# Shaping a nanobody against a DUF3572 domain

The target is a DUF3572 domain-containing protein from Alphaproteobacteria.

Target sequence: MKAEQAETIALQAIAYIGANEYALNALMSQSGMGPDDLRENLTDPAFLAGIMDFLLADEGNLLAFCEEINCQPELIVSARRALPGAENLWDG

Starting nanobody, numbered sequentially rather than by an antibody scheme: DVQLQASGGGSVQAGGSLRLSCVASQNLSRFNAVGWYRQVPGSQRERVALIVGGLIYYAGSVEGRFTISRDNAKNSIYLQMNNLKPEDSAVYYCRAYTIDSYWGQGTQVTVSS

Modelled complex:
Amino acid sequence: MKAEQAETIALQAIAYIGANEYALNALMSQSGMGPDDLRENLTDPAFLAGIMDFLLADEGNLLAFCEEINCQPELIVSARRALPGAENLWDG
Amino acid sequence: DVQLQASGGGSVQAGGSLRLSCVASQNLSRFNAVGWYRQVPGSQRERVALIVGGLIYYAGSVEGRFTISRDNAKNSIYLQMNNLKPEDSAVYYCRAYTIDSYWGQGTQVTVSS
């Protein structure tokens, strides 16, 4: 997957989180980030990678997001790999 | 396929206003994110304004002067540009996002001193 498509998918994830009160509350509870942080950082590839990490760690929100955009979770994994810091994600 | 057609560019003196329009060939409501970009020759495209779900982003250089909006009933994305400056001169491109992204052809904005 090319970085441009991964960024497009990450922007869809931000739209999902910003529009879903449950998902936004989960992000705020786990990371302290709020709507202002989403707005201010949505152009930063490293921030987008963190948003994808949030979704990949939260199965409920991941599956709901994938259903909304009509994709399989494997697409989200592929998008994460095309964003900064992917090697460290898998060191586990 | 989705086609985006941008219009409303032109020449205006500094301090003037322009309203850009971008019409989608399909139902715009299926796009969770839409935006406007601009490009000056020799530079990369710059993000000007985005609507991402319920969030609106503006580049610092245009905040307070530009307003992005969308009208899903008209399949249209708008950029109201007020208090234009010569440094706003560029080709402006609209963009709509799903899993893929789609670009309009550019519309030229030229701001004279």

Every structure here is modelled, and every effect on binding is a computed judgment of that model, with nothing measured.

## CDR2 and the base of CDR3

What happens if the starting nanobody takes L55→H in CDR2 and R95→Y in CDR3? The pair is predicted to weaken binding severely, so the starting design stays the current lead. There, L55 rests against the target's L38, and R95 forms a salt bridge with the target's E4. The candidate has no reliable pose to inspect. Making a hydrophobic contact more polar could hurt, as could removing a charge partner, and the two effects cannot be separated.

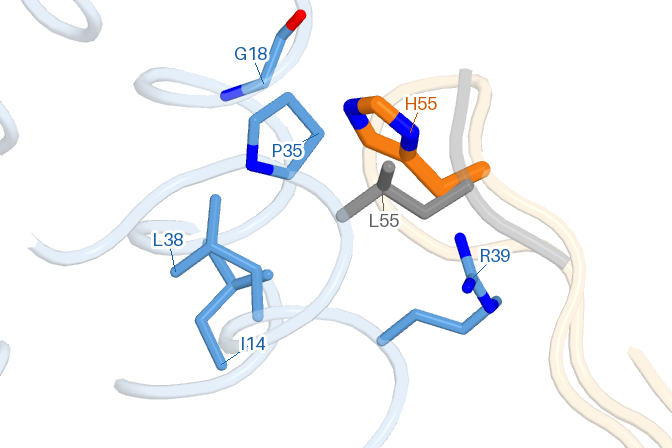
L55→H is overlaid on the earlier pose near the target's I14, G18, P35, L38 and R39, with the old side chain gray, the new one orange and target residues blue. Each close-up shows one of several predicted models, with close polar atoms joined by dashes; only those that persist from model to model count as bonds in the text.

How does L55→F fare on its own? It ranks far better and becomes the current lead. Where leucine reaches only L38, phenylalanine lies against the target's I14, G18, P35, L38 and R39. Glycine has no side chain, so G18 probably leaves room on the helix for a flat ring to settle among nonpolar neighbors.

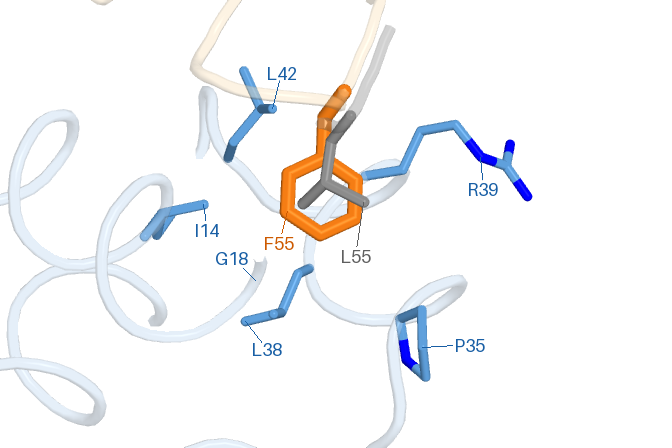
L55→F is shown with the target's I14, G18, P35, L38, R39 and L42.

Does removing a charge from CDR3 with D100→N matter? The mutation is predicted to be neutral and is not kept. Aspartate and asparagine are similar in shape, and both hydrogen-bond to the target's Q5, so the charge seems dispensable here.

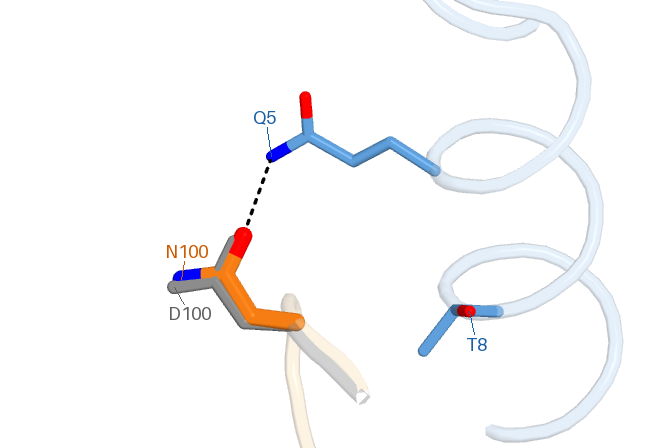
D100→N is shown with the target's Q5 and T8.

## Around the target's L11 and Q12

What does A33→V do in CDR1? It is predicted to strengthen binding, and this candidate takes over as the current lead. Alanine only grazes the target's Q12, whereas valine packs against both L11 and Q12, plausibly filling a small gap. Elsewhere, the binder's N32 gains a hydrogen bond to the target's E68, and its T98 gains a backbone hydrogen bond to Q12, while its I99 leaves the target's I9.

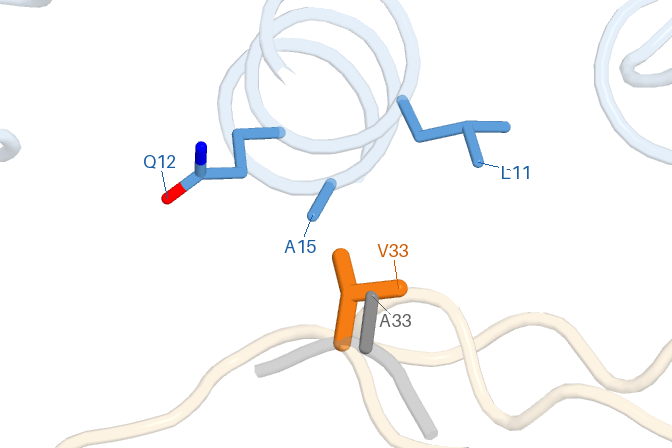
A33→V is shown with the target's L11, Q12 and A15.

What about V33→F together with V52→L in CDR2? Predicted binding falls sharply, and both valines stay. In the current lead, V33 meets the target's L11 and Q12, while V52 nestles among L11, I14, A15 and L42. The candidate cannot be placed with confidence. Two larger side chains around L11 may crowd the site, though either could be responsible.

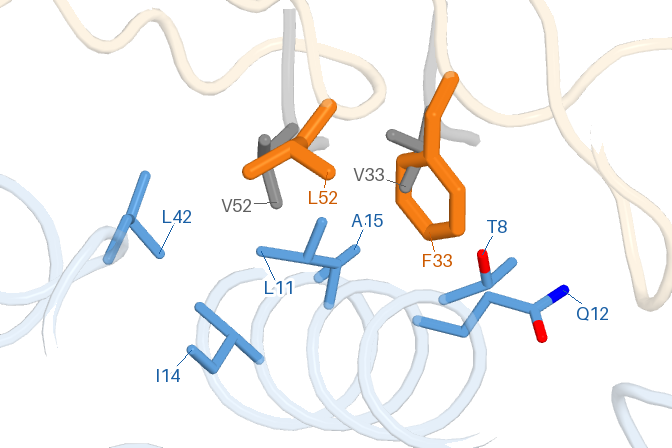
V33→F and V52→L are shown with the target's T8, L11, Q12, I14, A15 and L42.

How does the design respond to Y57→W in CDR2 and Y97→Q in CDR3? The pair is predicted to be beneficial, and both mutations enter the current lead. Tryptophan covers the target's L42 and T43 as tyrosine did, with a broader ring. Y97 packed against the target's T8 and L11. Q97 gives up L11, but still packs against T8, hydrogen-bonds to it and makes a backbone hydrogen bond to Q12. An amide is a natural partner for a threonine hydroxyl, but neither mutation can claim the gain alone.

Other contacts shift too. The binder's I99 picks up the target's I9 and I69, while V33 loses its packing on Q12, and the hydrogen bonds from N32 to E68 and from D100 to Q5 disappear.

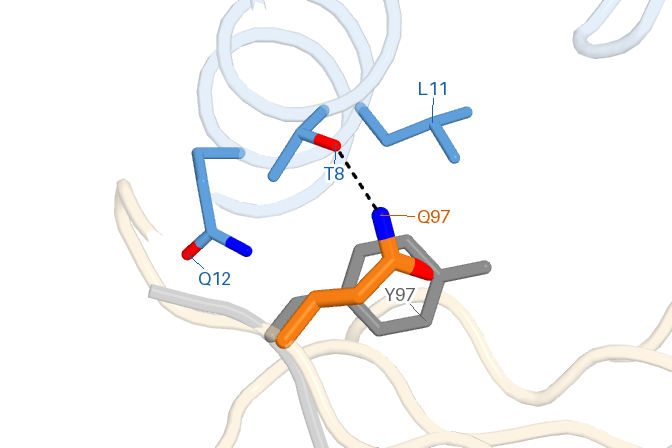
Y97→Q is shown with the target's T8, L11 and Q12.

What follows from V33→R combined with V52→F? The candidate ranks far worse and is set aside. Both valines sit against the target's L11, with V52 also meeting I14, A15 and L42, and no dependable pose emerges once they are replaced. A long, charged side chain and a bulky ring probably fit poorly in this close, nonpolar space.

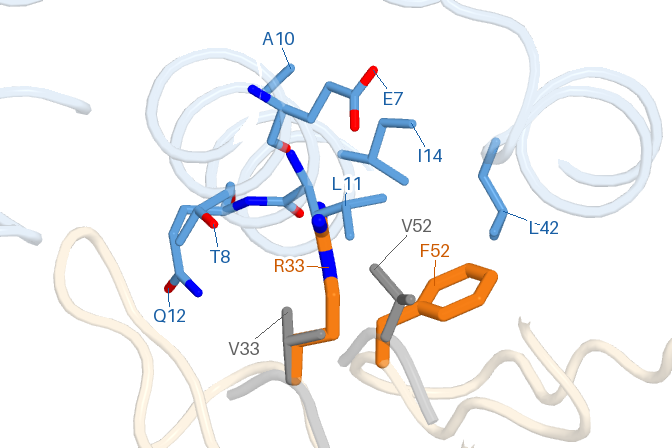
V33→R and V52→F are overlaid on the earlier pose near the target's E7, T8, A10, L11, Q12, I14 and L42.

What is the effect of L50→M and V52→A, both in CDR2? They are predicted to diminish binding greatly, so neither is kept. L50 only brushes the target's L42 and T43, whereas methionine packs against L11 and L42, and the binder's N32 gains a hydrogen bond to Q12. But alanine at 52 loses I14 and L42 and scarcely reaches L11 and A15. A hollow left in the hydrophobic patch is a likely cause, although methionine may contribute.

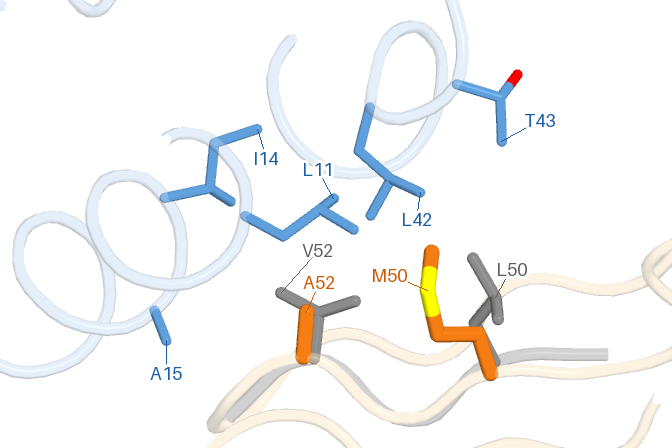
L50→M and V52→A are shown with the target's L11, I14, A15, L42 and T43.

## The tips of CDR2 and CDR3

Where do G54→V in CDR2 and T98→D in CDR3 take the design? Together they are predicted to boost binding, and the candidate becomes the current lead. G54 has no lasting target contact, while valine packs against the target's G18. Aspartate at 98 keeps threonine's backbone hydrogen bond to Q12, which needs no particular side chain. The binder's I99 loses the target's I9 and L75. The added nonpolar contact may explain the gain, but a contribution from D98 cannot be excluded.

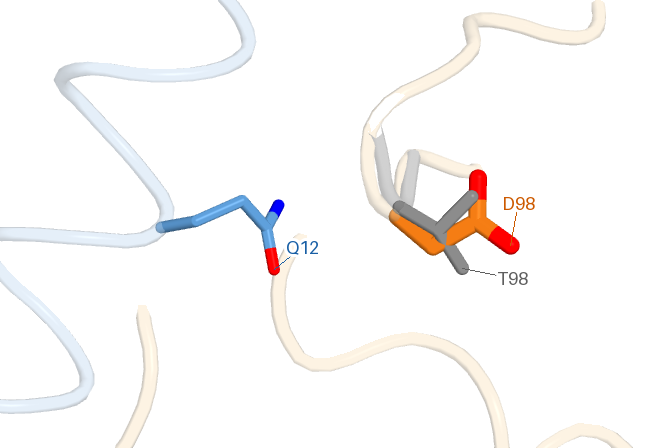
T98→D is shown with the target's Q12.

What happens with F55→D and D100→N? This combination is predicted to be strongly deleterious, and the current lead stands. Of the target residues under the phenylalanine ring, aspartate keeps only R39, abandoning I14, G18, P35 and L38. Either residue at 100 makes just glancing contact with the target's Q5 and T8. Since D100→N was neutral earlier, the likelier cause is a short, charged side chain on a mostly nonpolar patch.

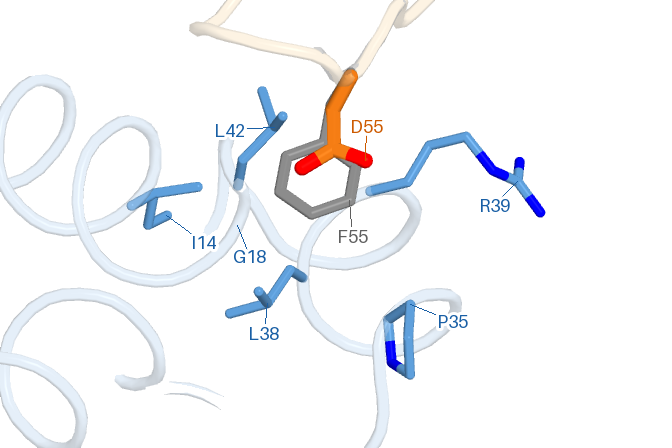
F55→D is shown with the target's I14, G18, P35, L38, R39 and L42.

And if F55→L restores the original leucine? The candidate ranks about the same, so F55 stays. Leucine again touches only the target's L38, and the binder's V54 slips off G18, while its I99 trades I69 for I9 and L75. The contacts do not explain why phenylalanine's large early advantage has vanished. The mutations adopted since may make the design less reliant on it, a reminder that a residue's value depends on its background.

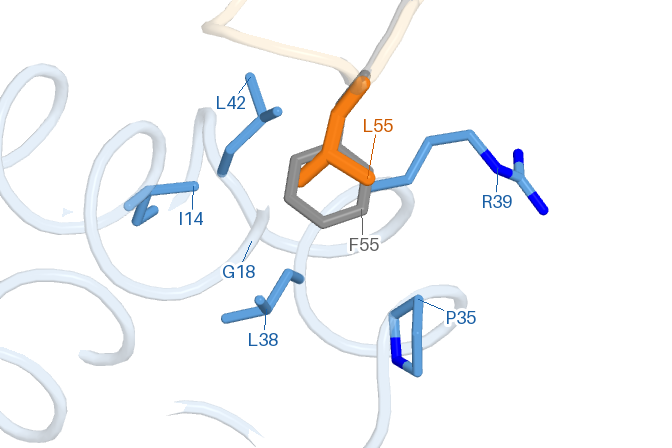
F55→L is shown with the target's I14, G18, P35, L38, R39 and L42.

Does I99→L in CDR3 make a difference? Predicted binding is essentially unchanged, and isoleucine is retained. Leucine keeps the contact with the target's I69 and adds L75. These two similarly sized hydrophobic residues appear interchangeable here, even though one touches more of the target.

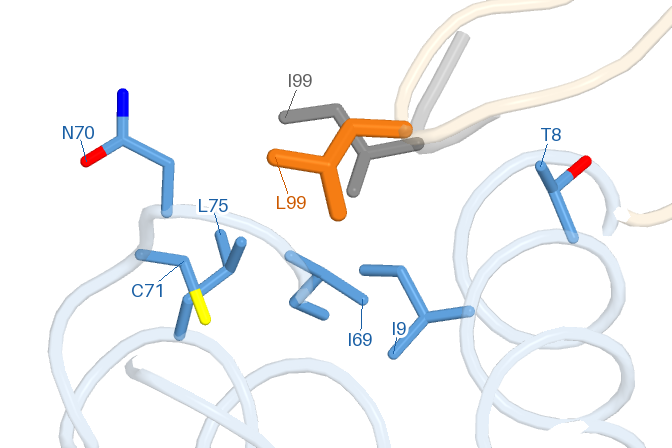
I99→L is shown with the target's T8, I9, I69, N70, C71 and L75.

## CDR3 and the neighboring hydrophobic patches

What does one more methyl group do in the CDR3 mutation S101→T? It is predicted to weaken binding and is dropped. Serine lightly touches the target's E4 and T8, and threonine only T8. The larger changes are next door: the binder's R95 exchanges its salt bridge with E4 for a hydrogen bond to T8, and its Q97 shifts its hydrogen bond to T8's backbone. The branched side chain may disturb this polar network.

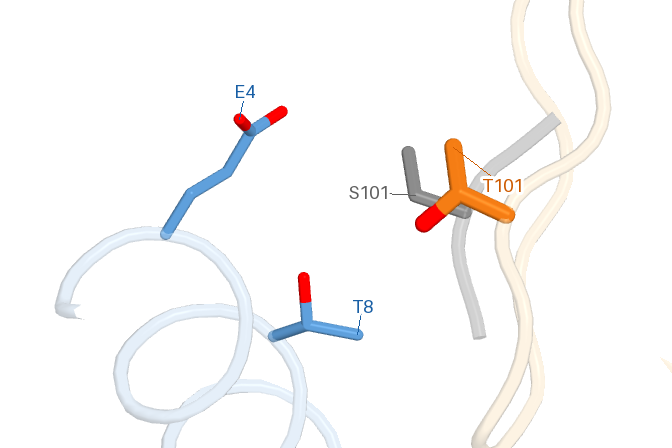
S101→T is shown with the target's E4 and T8.

How do W57→Y and I99→Y fare together? The candidate ranks far below the current lead and goes no further. Tyrosine at 57 meets the target's L42 and T43, as tryptophan does. Tyrosine at 99 rests on the target's L75 instead of I69. That ring may suit the site poorly, but the return to a smaller ring at 57 could also be costly.

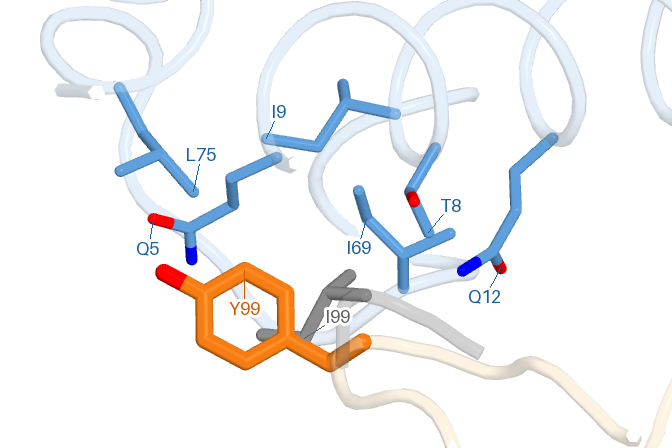
I99→Y is shown with the target's Q5, T8, I9, Q12, I69 and L75.

What about R95→H alone? The mutation is predicted to be deleterious, so arginine remains. Histidine, shorter and mostly uncharged, loses the salt bridge to the target's E4 and holds no stable contact. The binder's Q97 again moves its hydrogen bond to the backbone of the target's T8. Both changes also accompanied S101→T, which suggests that this polar arrangement matters.

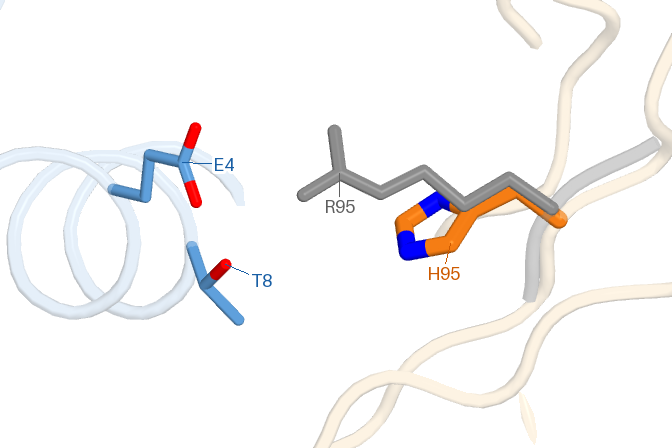
R95→H is shown with the target's E4 and T8.

What does V52→E do in CDR2? Binding is predicted to weaken drastically, and V52 is kept. Valine is surrounded by the target's L11, I14, A15 and L42, while the glutamate candidate yields no trustworthy pose. Burying a carboxylate among those residues would strip away its water without supplying a partner, a plausible reason for the drop.

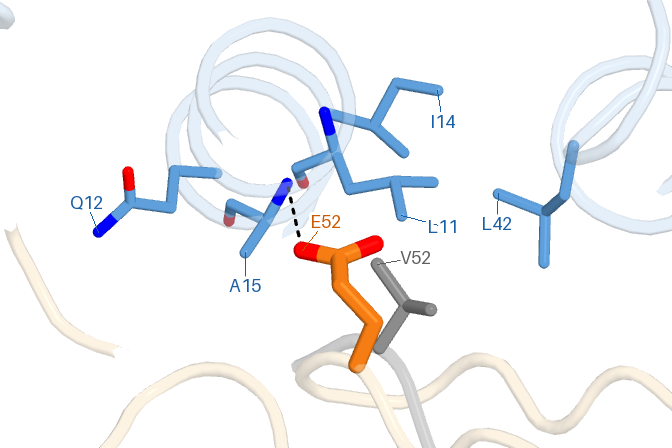
V52→E is shown with the target's L11, Q12, I14, A15 and L42.

How does V33→L in CDR1 work alongside I99→A in CDR3? The pair ranks far worse, leaving the current lead in place. Leucine at 33 moves off the target's L11 and onto T8 and Q12. Alanine at 99 replaces packing against I69 with a hydrogen bond between the two backbones and a contact with the target's C71.

The binder's R95 gains packing and a hydrogen bond at T8, and its Q97 packs against Q12 but loses its own bond to T8. Its R47 and V54 part from the target's T43 and G18. Such scattered changes suggest a shifted fit, which either mutation could cause.

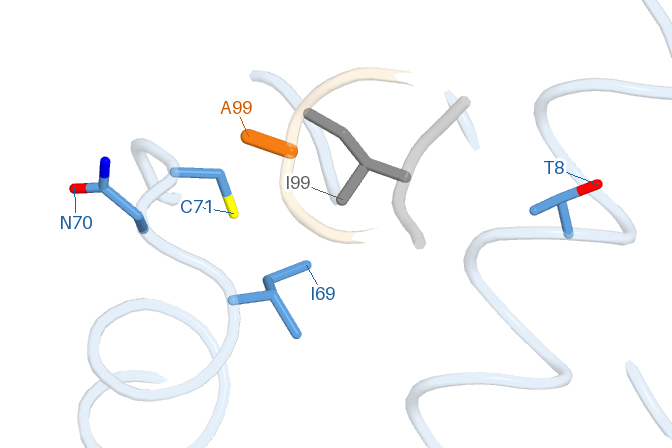
I99→A is shown with the target's T8, I69, N70 and C71.

## The assembled interface

The best design overall carries A33→V, G54→V, L55→F, Y57→W, Y97→Q and T98→D. It ranks far better than the starting nanobody, and its interface is predicted with confidence.

Final sequence: DVQLQASGGGSVQAGGSLRLSCVASQNLSRFNVVGWYRQVPGSQRERVALIVGVFIWYAGSVEGRFTISRDNAKNSIYLQMNNLKPEDSAVYYCRAQDIDSYWGQGTQVTVSS

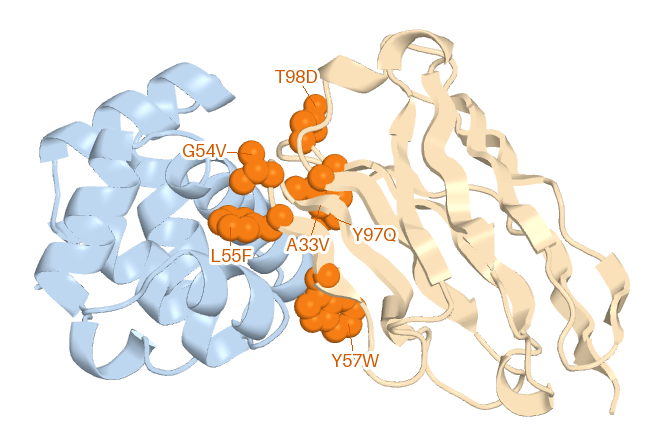
The whole final complex is shown with the target pale blue, the binder pale orange and the side chains that differ from the start as orange spheres.

## What this target wants from a binder

The predictions favor a closely fitted hydrophobic center, with the binder's V52 among the target's L11, I14, A15 and L42, and its V33 against L11. Around it, they favor a hydrophobic residue at 55 over the target's L38. Phenylalanine covers the most surface there, though leucine matches it in the later background. V54 on the target's G18 and W57 on L42 and T43 extend this face, but each arrived with a second mutation. Isoleucine or leucine at 99 suits the target's I69.

On the polar side, the predictions favor a long, positive R95 reaching the target's E4, with a small S101 nearby and Q97 hydrogen-bonded to T8. The target's Q12 bonds with the binder's N32 and through backbone contacts at 97 and 98. The framework residue R47 adds a salt bridge to the target's E7 and packs against T43. Position 100 accepts aspartate or asparagine.

The predictions argue against a negative charge at 52 or 55, and against mutations that break the salt bridge between R95 and the target's E4. On the evidence of paired mutations only, they also discourage enlarging V33, resizing V52, or placing a much larger or smaller side chain at 99.